The target is a DUF2846 domain-containing protein from Aliarcobacter cryaerophilus.

Target sequence: MKNLIKTLGASLLLLAIFTGCSSKDMQVAQNNDALKKPENGNAKILFYRSSTLGSAIQSSIFVIKDNNPQIVGIVGAKKKMVYELNPGKYIFMVVAEASDFMYAEVDANKMYYVNIVPRMGLWKARFSLEPKDANLVSQEALNSYILVEPNKNTIDWYNENYSSVLEKYNEYFEKWMSKDISSRPKLYPDFGK

Starting minibinder sequence: DFFYKIFLKKFRKKYKKFLKKLANHPEKKDEHLDKIMAFVKKHADKLSEDDLDDVMEDFFATLHKIVQKGKMTPKQAIKLLKRFRKFLLSLV

Predicted starting complex, target first:
Amino acid sequence: MKNLIKTLGASLLLLAIFTGCSSKDMQVAQNNDALKKPENGNAKILFYRSSTLGSAIQSSIFVIKDNNPQIVGIVGAKKKMVYELNPGKYIFMVVAEASDFMYAEVDANKMYYVNIVPRMGLWKARFSLEPKDANLVSQEALNSYILVEPNKNTIDWYNENYSSVLEKYNEYFEKWMSKDISSRPKLYPDFGK
Amino acid sequence: DFFYKIFLKKFRKKYKKFLKKLANHPEKKDEHLDKIMAFVKKHADKLSEDDLDDVMEDFFATLHKIVQKGKMTPKQAIKLLKRFRKFLLSLV
């Protein structure tokens, strides 16, 4: 029974990776206006995925508001997206089969950069959020990634999967908070420009 | 559980030394992978499925760093990841 369940679990993981990786869950941005440095008192975070390792697996990004994950976007390999937000303190979650988190504090009128990096286990696909100093990112590399934005399918996916996303938040958040501070990534205000 | 904790601590310390050798000598990647698999197999009866998941995660993280440094192509890393994953699944 245990071996059968684990065999089915591994097969379902591979199947879910293929069936859950739909490009229609996000759309190619109509223009590059989102990439413009914010000047309206808000901040922006550019989430991007530079690695091709785990490329068959989508990573979904959420912002946590009052213990509720709210969809930010779904980012595939070699893609990028912009999330606009008010200045302040935030926790972001990245989800595949497992979850990871990043603390962020963002200032007005700054652009921030976060790489989504793969961390694959034997049974669970996992990604982490890697905050980057804006002065150290390669704009040439970033220009090569496809800019995507949410569409109706993104919202439909989120609504259909909210219970699973919440379960992952509840399962993984306490584990993350129990880690050493040095093991919890932080996007600092001065990382932006 | 006490003896298990002592074993796991020693196992992880030695496993990380194998991973470091792979990271320092990626040109010998196939040789180092063979040694890593032999070491894991030697201790497989004492490793839980969660331990094997951690073993795979650390191996993946090591190859990811090697690829980021330009010392191994993504295609080469994927080949090693597939070999190692298949090996670990055979221990379950």

All structures and changes in binding described here are computed predictions, and none has been confirmed by measurement.

Step 1. Asp53, in the binder's third helix, rests against the target's Gly121, Leu122 and Trp123 and hydrogen-bonds to the backbone of the last two. Is binding predicted to be tighter or looser after D53Y?

Prediction: Looser, so the starting design remains the current lead. The variant has no reliable placement on the target. A small carboxylate suits the backbone NH groups of a loop, and a bulky tyrosine probably cannot reproduce that fit.

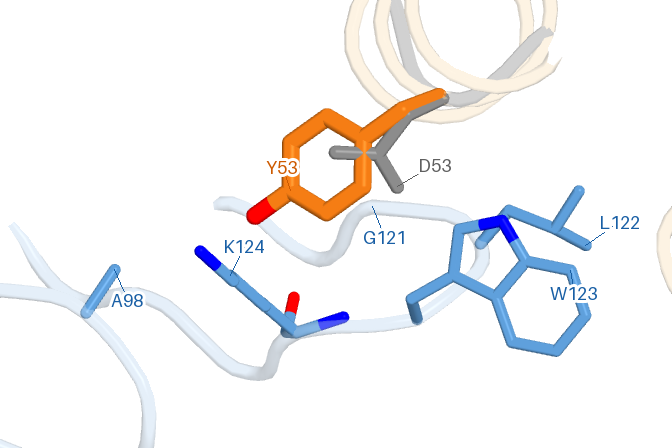
D53Y beside target Gly121 to Lys124, with the old side chain gray, the new one orange and target residues blue. Here and below, any dashes link polar atoms that lie close in one sampled model; the description keeps to bonds found in a majority of the models.

Step 2. Binder Leu52, in helix 3, only grazes target Leu122, and Ala77, in helix 4, makes no lasting contact. Is the binder expected to bind better with L52M/A77Q?

Prediction: No, worse, and the pair is dropped. No dependable bound structure emerges, and the sparse original contacts do not explain the loss.

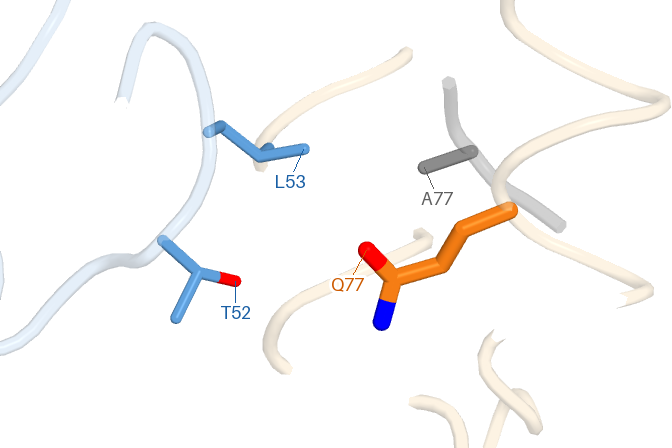
A77Q with target Thr52 and Leu53.

Step 3. Binder Asp53 holds the target's Gly121 to Trp123 loop. Farther along helix 3, His64 hydrogen-bonds to target Ser51 and lies against Leu53, Val117 and Pro118. Judge the D53H/H64I variant: does predicted binding drop?

Prediction: Yes, it drops, and the current lead stays. The modelled complex is too uncertain to read. Isoleucine cannot make the side-chain hydrogen bond to target Ser51, and histidine lacks aspartate's negative charge, so either substitution could be responsible.

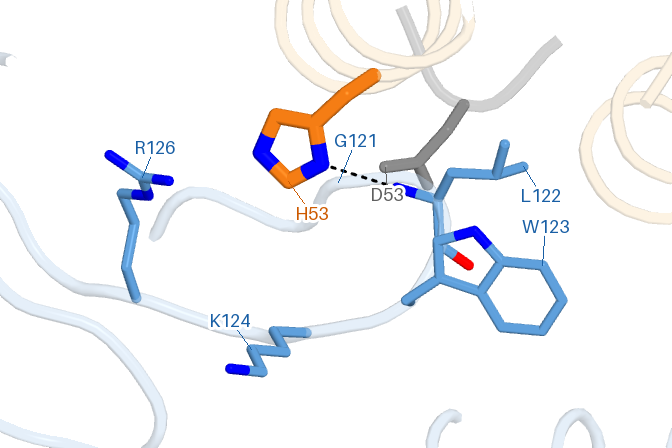
D53H with target Gly121 to Lys124 and Arg126.

Step 4. In binder helix 4, Arg85 hydrogen-bonds to the backbone of target Leu122, and Leu88 nestles against the same residue. Might R85M/L88K be expected to bind more poorly?

Prediction: Yes, poorer binding is expected, and neither substitution is kept. The variant finds no convincing position. Losing a hydrogen-bond donor and putting a charge beside a leucine are both plausible costs.

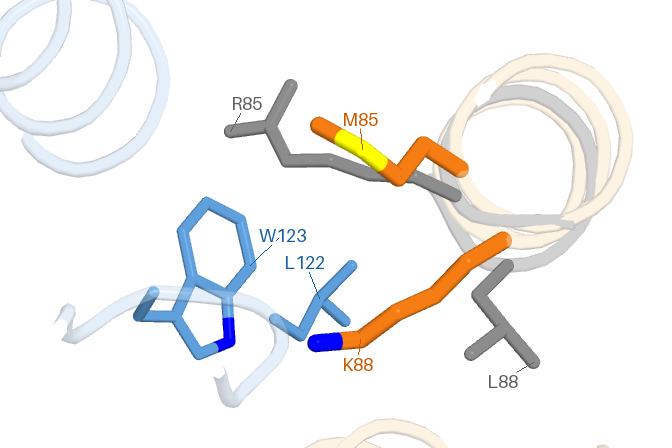
R85M/L88K with target Leu122 and Trp123.

Step 5. Binder Pro74, in helix 4, has no consistent contact, while Leu88 meets target Leu122. Assume P74A/L88R is introduced. Is binding predicted to drop?

Prediction: Yes, it is predicted to drop, leaving the current lead unchanged. The new contacts cannot be assigned with confidence. Both variants with a positive charge at binder position 88 fare worse, hinting that it prefers a nonpolar residue, though each carries another substitution.

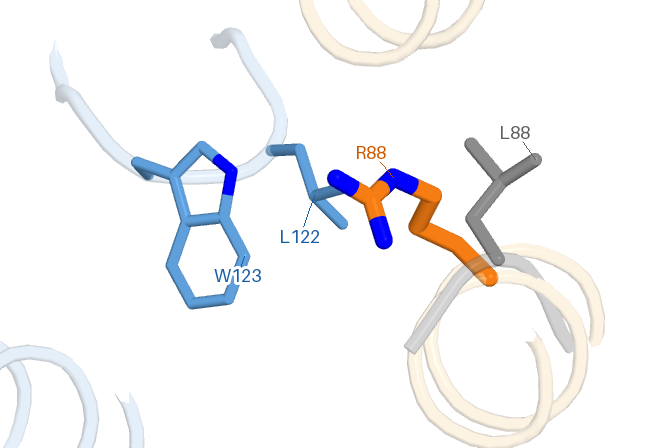
L88R with target Leu122 and Trp123.

Step 6. In binder helix 3, Met56 lies against target Gly121 and Leu122, while Glu57 touches Gly121 and forms a salt bridge with Arg126. Tighter or looser in the model after M56L/E57I?

Prediction: Looser, so the pair is set aside. No trustworthy arrangement is found. Isoleucine cannot form the salt bridge, and branched leucine may follow the loop less well than flexible methionine.

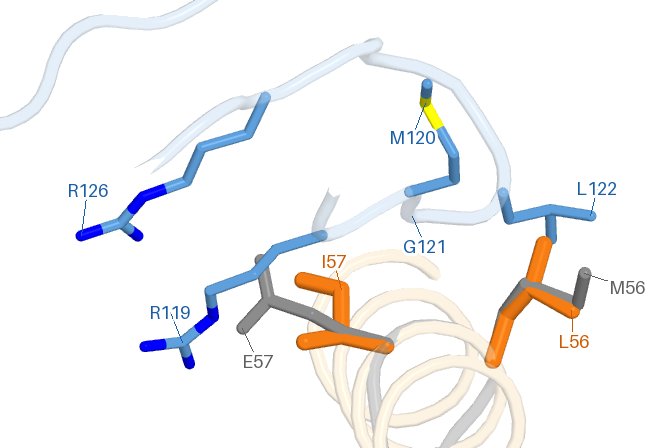
M56L/E57I with target Arg119 to Leu122 and Arg126.

Step 7. Binder Glu49 brushes target Trp123, and Phe60, also in helix 3, covers target Leu53, Pro118, Arg119 and Met120. Does predicted binding improve with E49W/F60N?

Prediction: No, it worsens, and the current lead stands. The binder's placement becomes uncertain. Small, polar asparagine is probably a poor replacement for a ring on this largely nonpolar patch, although the tryptophan may contribute.

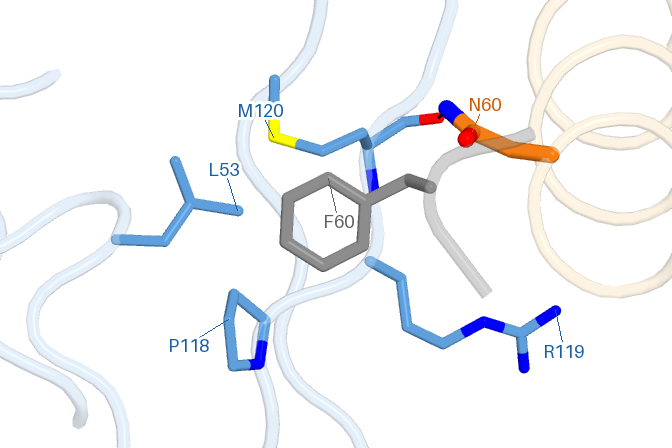
F60N with target Leu53 and Pro118 to Met120.

Step 8. Binder His32, in helix 2, has no regular target partner, whereas Leu89, in helix 4, contacts target Leu122 and Trp123. Judge H32Y/L89K: does computed binding drop?

Prediction: No, it holds about steady, and the pair is not adopted. Tyr32 makes no lasting contact either, and Lys89 meets the same two target residues, probably through its hydrocarbon stem. The binder shifts, and its Asp53 no longer rests on target Gly121.

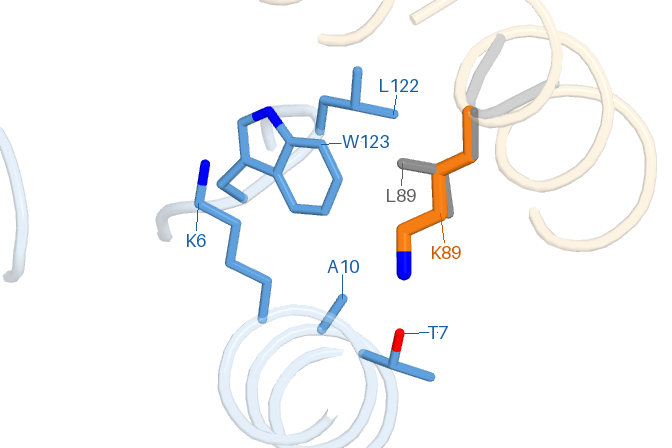
L89K with target Lys6, Thr7, Ala10, Leu122 and Trp123.

Step 9. Binder Glu57 touches target Gly121 and pairs with Arg126, while Leu81, in binder helix 4, lacks a stable contact. Might E57D/L81I be expected to bind more poorly?

Prediction: No, better binding is expected, and this becomes the current lead. Asp57 lies against target Arg119 and forms salt bridges with both Arg119 and Arg126, and Ile81 reaches target Leu14. The binder moves, taking Phe60 off target Leu53. The shorter acid may sit better between the arginines, but the added nonpolar contact could also help.

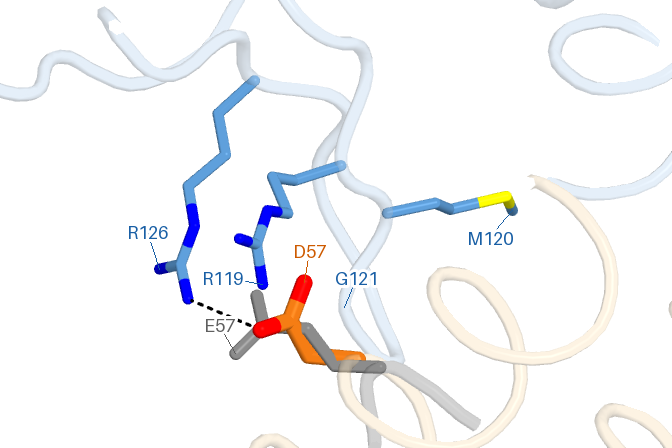
E57D with target Arg119, Met120, Gly121 and Arg126.

Step 10. In helix 4 of the current lead, Lys82 leans on target Leu14 and Leu89 on target Leu122. Assume K82A/L89K is introduced. Is binding predicted to drop?

Prediction: No, it is predicted to rise greatly, and both substitutions are carried forward. Ala82 has no steady contact, while Lys89 touches target Leu122 and Trp123. As the binder resettles, Glu49 hydrogen-bonds to target Trp123, Met56 meets target Met120, and Phe60 regains target Leu53. The L89K variant in step 8 changes little, so this gain may depend on Ala82, on the step 9 substitutions, or on the combination.

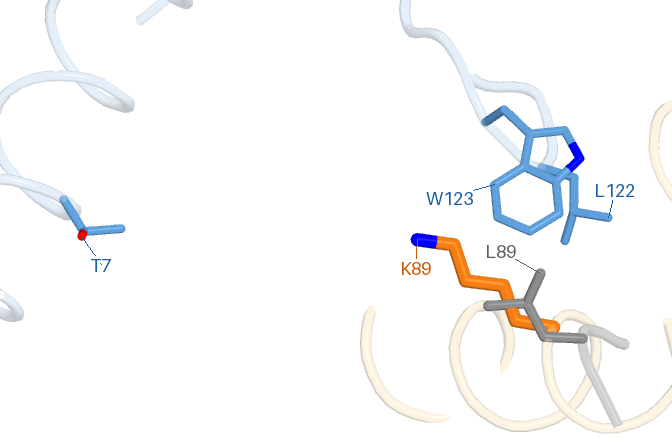
L89K with target Thr7, Leu122 and Trp123.

Step 11. Binder Asp57 pairs with target Arg119 and Arg126 and shares a backbone-to-backbone hydrogen bond with Met120. Binder His64 hydrogen-bonds to target Ser51 and also touches Leu53 and Pro118. Is modelled binding tighter or looser after D57N/H64P?

Prediction: Much looser, and the pair is discarded. No credible complex is obtained. Asparagine removes the charge that attracts the arginines, and proline probably distorts helix 3 as well as giving up the bond to target Ser51.

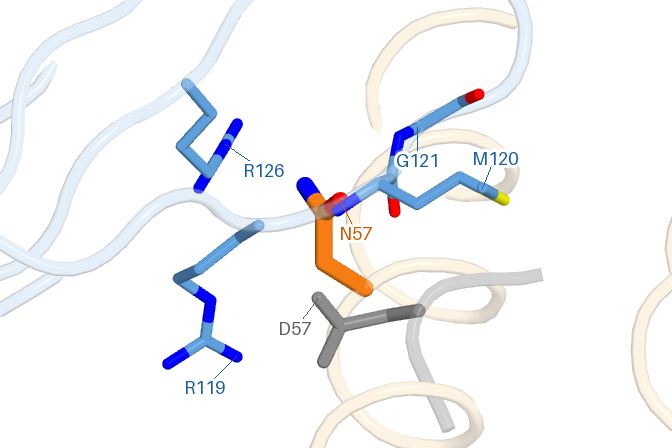
D57N with target Arg119 to Gly121 and Arg126.

Step 12. Binder Phe60 sits on target Leu53 and Pro118 to Met120, and Lys89 lies along target Leu122 and Trp123. Is the binder predicted to bind better with F60Y/K89A?

Prediction: No, far worse, so the current lead is retained. The bound geometry is unresolved. Tyrosine's hydroxyl may be costly to bury, and alanine may be too short to reach the loop, but the two effects cannot be separated.

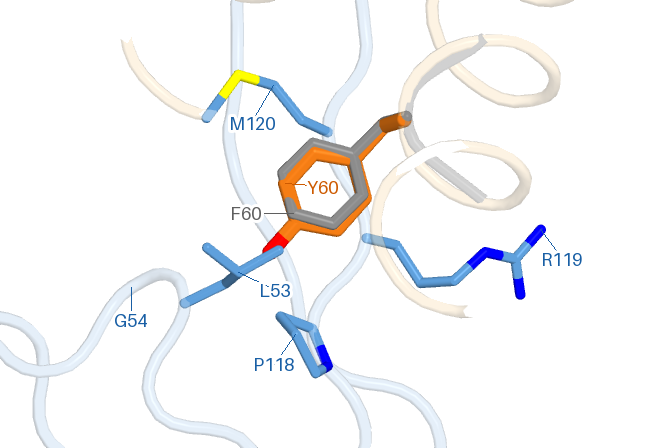
F60Y with target Leu53, Gly54 and Pro118 to Met120.

Step 13. Binder Leu52 skims target Leu122, while Asp53 contacts target Gly121 and Leu122 and hydrogen-bonds to the latter's backbone. Judge L52I/D53H: does predicted binding drop?

Prediction: Yes, it drops steeply, and neither substitution is kept. Ile52 still skims target Leu122, and His53 keeps the backbone bond while touching target Leu122 and Trp123. Binder Ile78 and Ile81 gain target Leu14, and Val92 gains target Leu122. However, Phe60 and Ile78 leave target Leu53, and Glu49 stops resting against target Trp123. These mixed changes do not clearly explain so large a loss, though steps 1 and 3 also suggest a preference for aspartate.

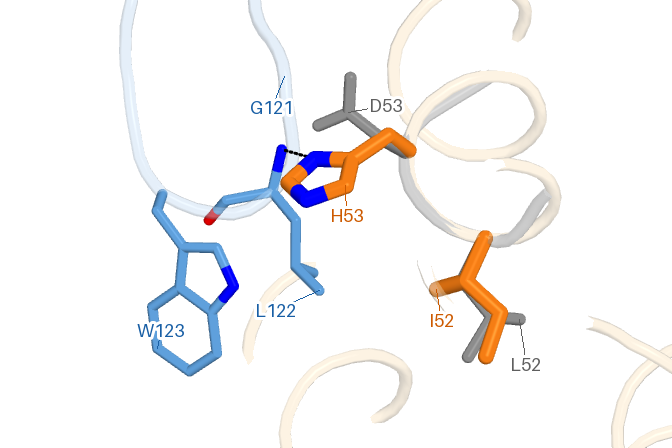
L52I/D53H with target Gly121, Leu122 and Trp123.

Step 14. Binder Glu49 touches and hydrogen-bonds to target Trp123, and Met56 stretches across target Met120 to Leu122. Might E49R/M56K be expected to bind more poorly?

Prediction: Yes, much poorer binding is expected, and the current lead stays. The variant cannot be placed reliably. Lysine puts a charge on a nonpolar stretch, and both substitutions make the binder more positive near target Arg119, Lys124 and Arg126, which may repel it.

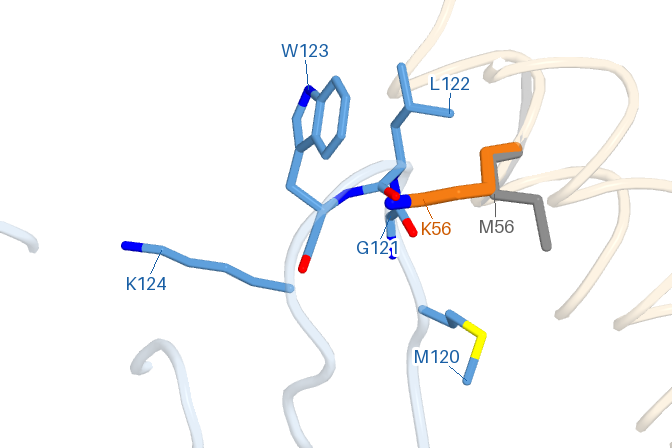
M56K with target Met120 to Lys124.

Step 15. Binder Pro74 now makes glancing contact with target Thr52 and Leu53. Assume P74D is introduced. Is binding predicted to drop?

Prediction: No, it is predicted to rise, and Asp74 joins the current lead. It hydrogen-bonds to target Thr52 and settles against Leu53. This lone substitution earns the credit, probably because its carboxylate offers a polar interaction that proline's ring cannot.

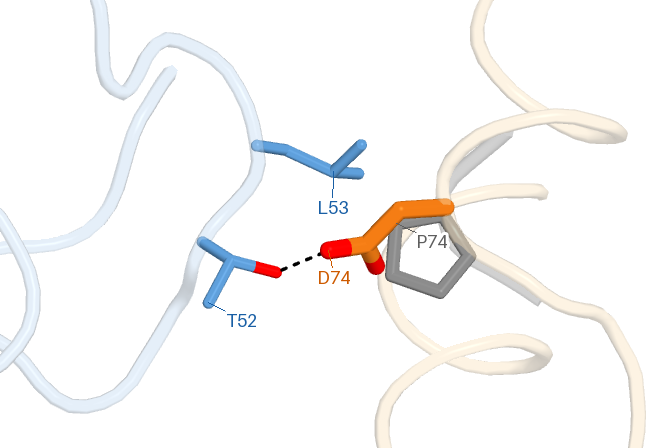
P74D with target Thr52 and Leu53.

Step 16. In binder helix 3, Ala61 has no persistent contact, while His64 hydrogen-bonds to target Ser51 and lies against Ser51, Leu53 and Pro118. Should we expect tighter or looser binding after A61S/H64D?

Prediction: Tighter, and both enter the current lead. Ser61 just reaches target Arg119, and Asp64 preserves the bond to target Ser51 and the contact with Leu53. Binder Gln68 now touches and hydrogen-bonds to target Ser50, while Ile78 leaves target Leu53. Better hydrogen bonding along this polar loop may explain the gain, though neither substitution is tested alone.

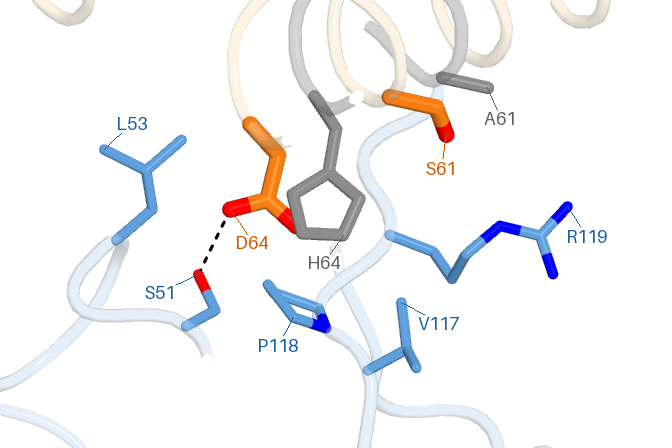
A61S/H64D with target Ser51, Leu53 and Val117 to Arg119.

Step 17. Binder Phe60 covers target Leu53 and Pro118 to Met120. Binder Arg85 rests on target Met120 and hydrogen-bonds to the backbone of Gly121, Leu122 and Trp123. Does computed binding improve with F60W/R85F?

Prediction: No, it worsens, and the pair is left out. Trp60 keeps the old ring's contacts and adds a hydrogen bond to the backbone of target Pro118. Phe85 touches target Met120 and Leu122 but makes none of arginine's hydrogen bonds. Binder Lys89 gains a bond to target Leu122's backbone, Asp53 trades packing against target Leu122 for Trp123, and Glu49 loses its bond to that tryptophan. Losing arginine's hold is a plausible cause, although Trp60's bulk may also matter.

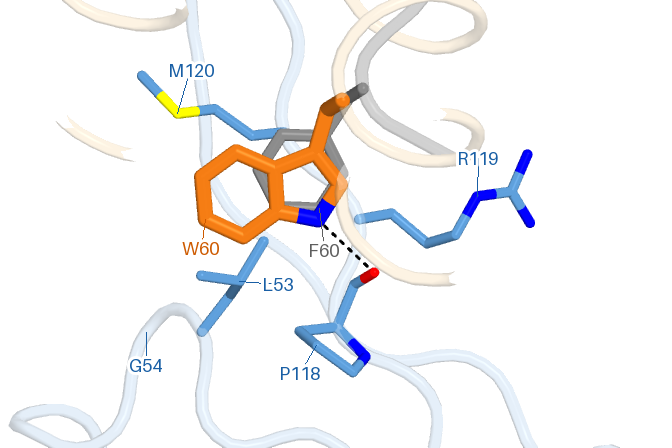
F60W with target Leu53, Gly54 and Pro118 to Met120.

Step 18. Binder Phe60 spans target Leu53, Pro118, Arg119 and Met120, and neighboring Ser61 lightly touches target Arg119. Judge F60I/S61Y: does predicted binding drop?

Prediction: Yes, it drops sharply, and the current lead is unchanged. Ile60 reaches only target Met120, while Tyr61 lies on target Arg119 and hydrogen-bonds to Glu130. Binder Asp57 rearranges its contacts and Asp64 gains target Pro118, but Asp53 and Met56 lose packing against target Leu122 and Met120, respectively. The new contacts probably cannot make up for the ring's broad coverage, though tyrosine could be disruptive too.

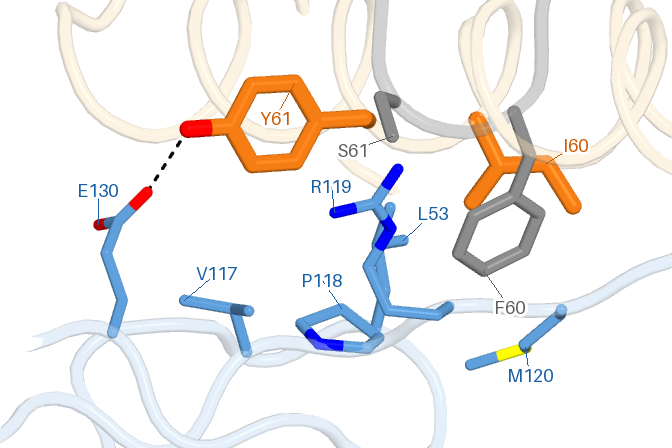
F60I/S61Y with target Leu53, Val117 to Met120 and Glu130.

The best design overall comes from step 16. It carries E57D/A61S/H64D/P74D/L81I/K82A/L89K, has a confidently modelled interface, and is predicted to bind far better than the start.

Final sequence: DFFYKIFLKKFRKKYKKFLKKLANHPEKKDEHLDKIMAFVKKHADKLSEDDLDDVMDDFFSTLDKIVQKGKMTDKQAIKLIARFRKFLKSLV

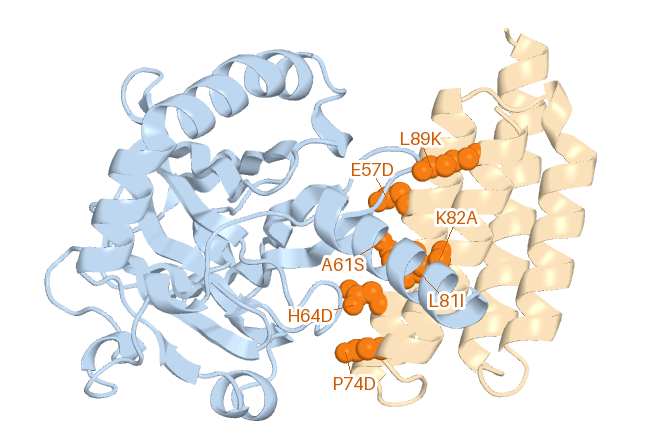
The whole final complex, with the target pale blue, the binder pale orange and side chains that differ from the start shown as orange spheres.

The predictions favor a binder whose third and fourth helices engage two target segments, Ser50 to Leu53 and Pro118 to Trp123. At the center they favor phenylalanine at binder position 60, touching both segments, and a flexible nonpolar methionine at 56. Target Leu122 and Trp123 are covered by binder Leu88, Lys89 and Val92, with either leucine or lysine able to pack at 89.

Around this core, the predictions favor acids and hydrogen-bonding groups. Binder Asp53 and Arg85 hold the backbone of the target's Gly121 to Trp123 loop, Glu49 bonds to target Trp123, and Asp57 pairs with target Arg119. Binder Gln68, Asp64 and Asp74 bond to target Ser50, Ser51 and Thr52, respectively.

On the binder, the predictions argue against rings at 53, positive charge at 49, 56 or 88, a neutral residue at 57, isoleucine or proline at 64, and replacing Phe60 or Arg85. Only D53Y and P74D are tested singly, so the predicted preference for aspartate is clearest at those two positions, and the rest is inferred from paired substitutions.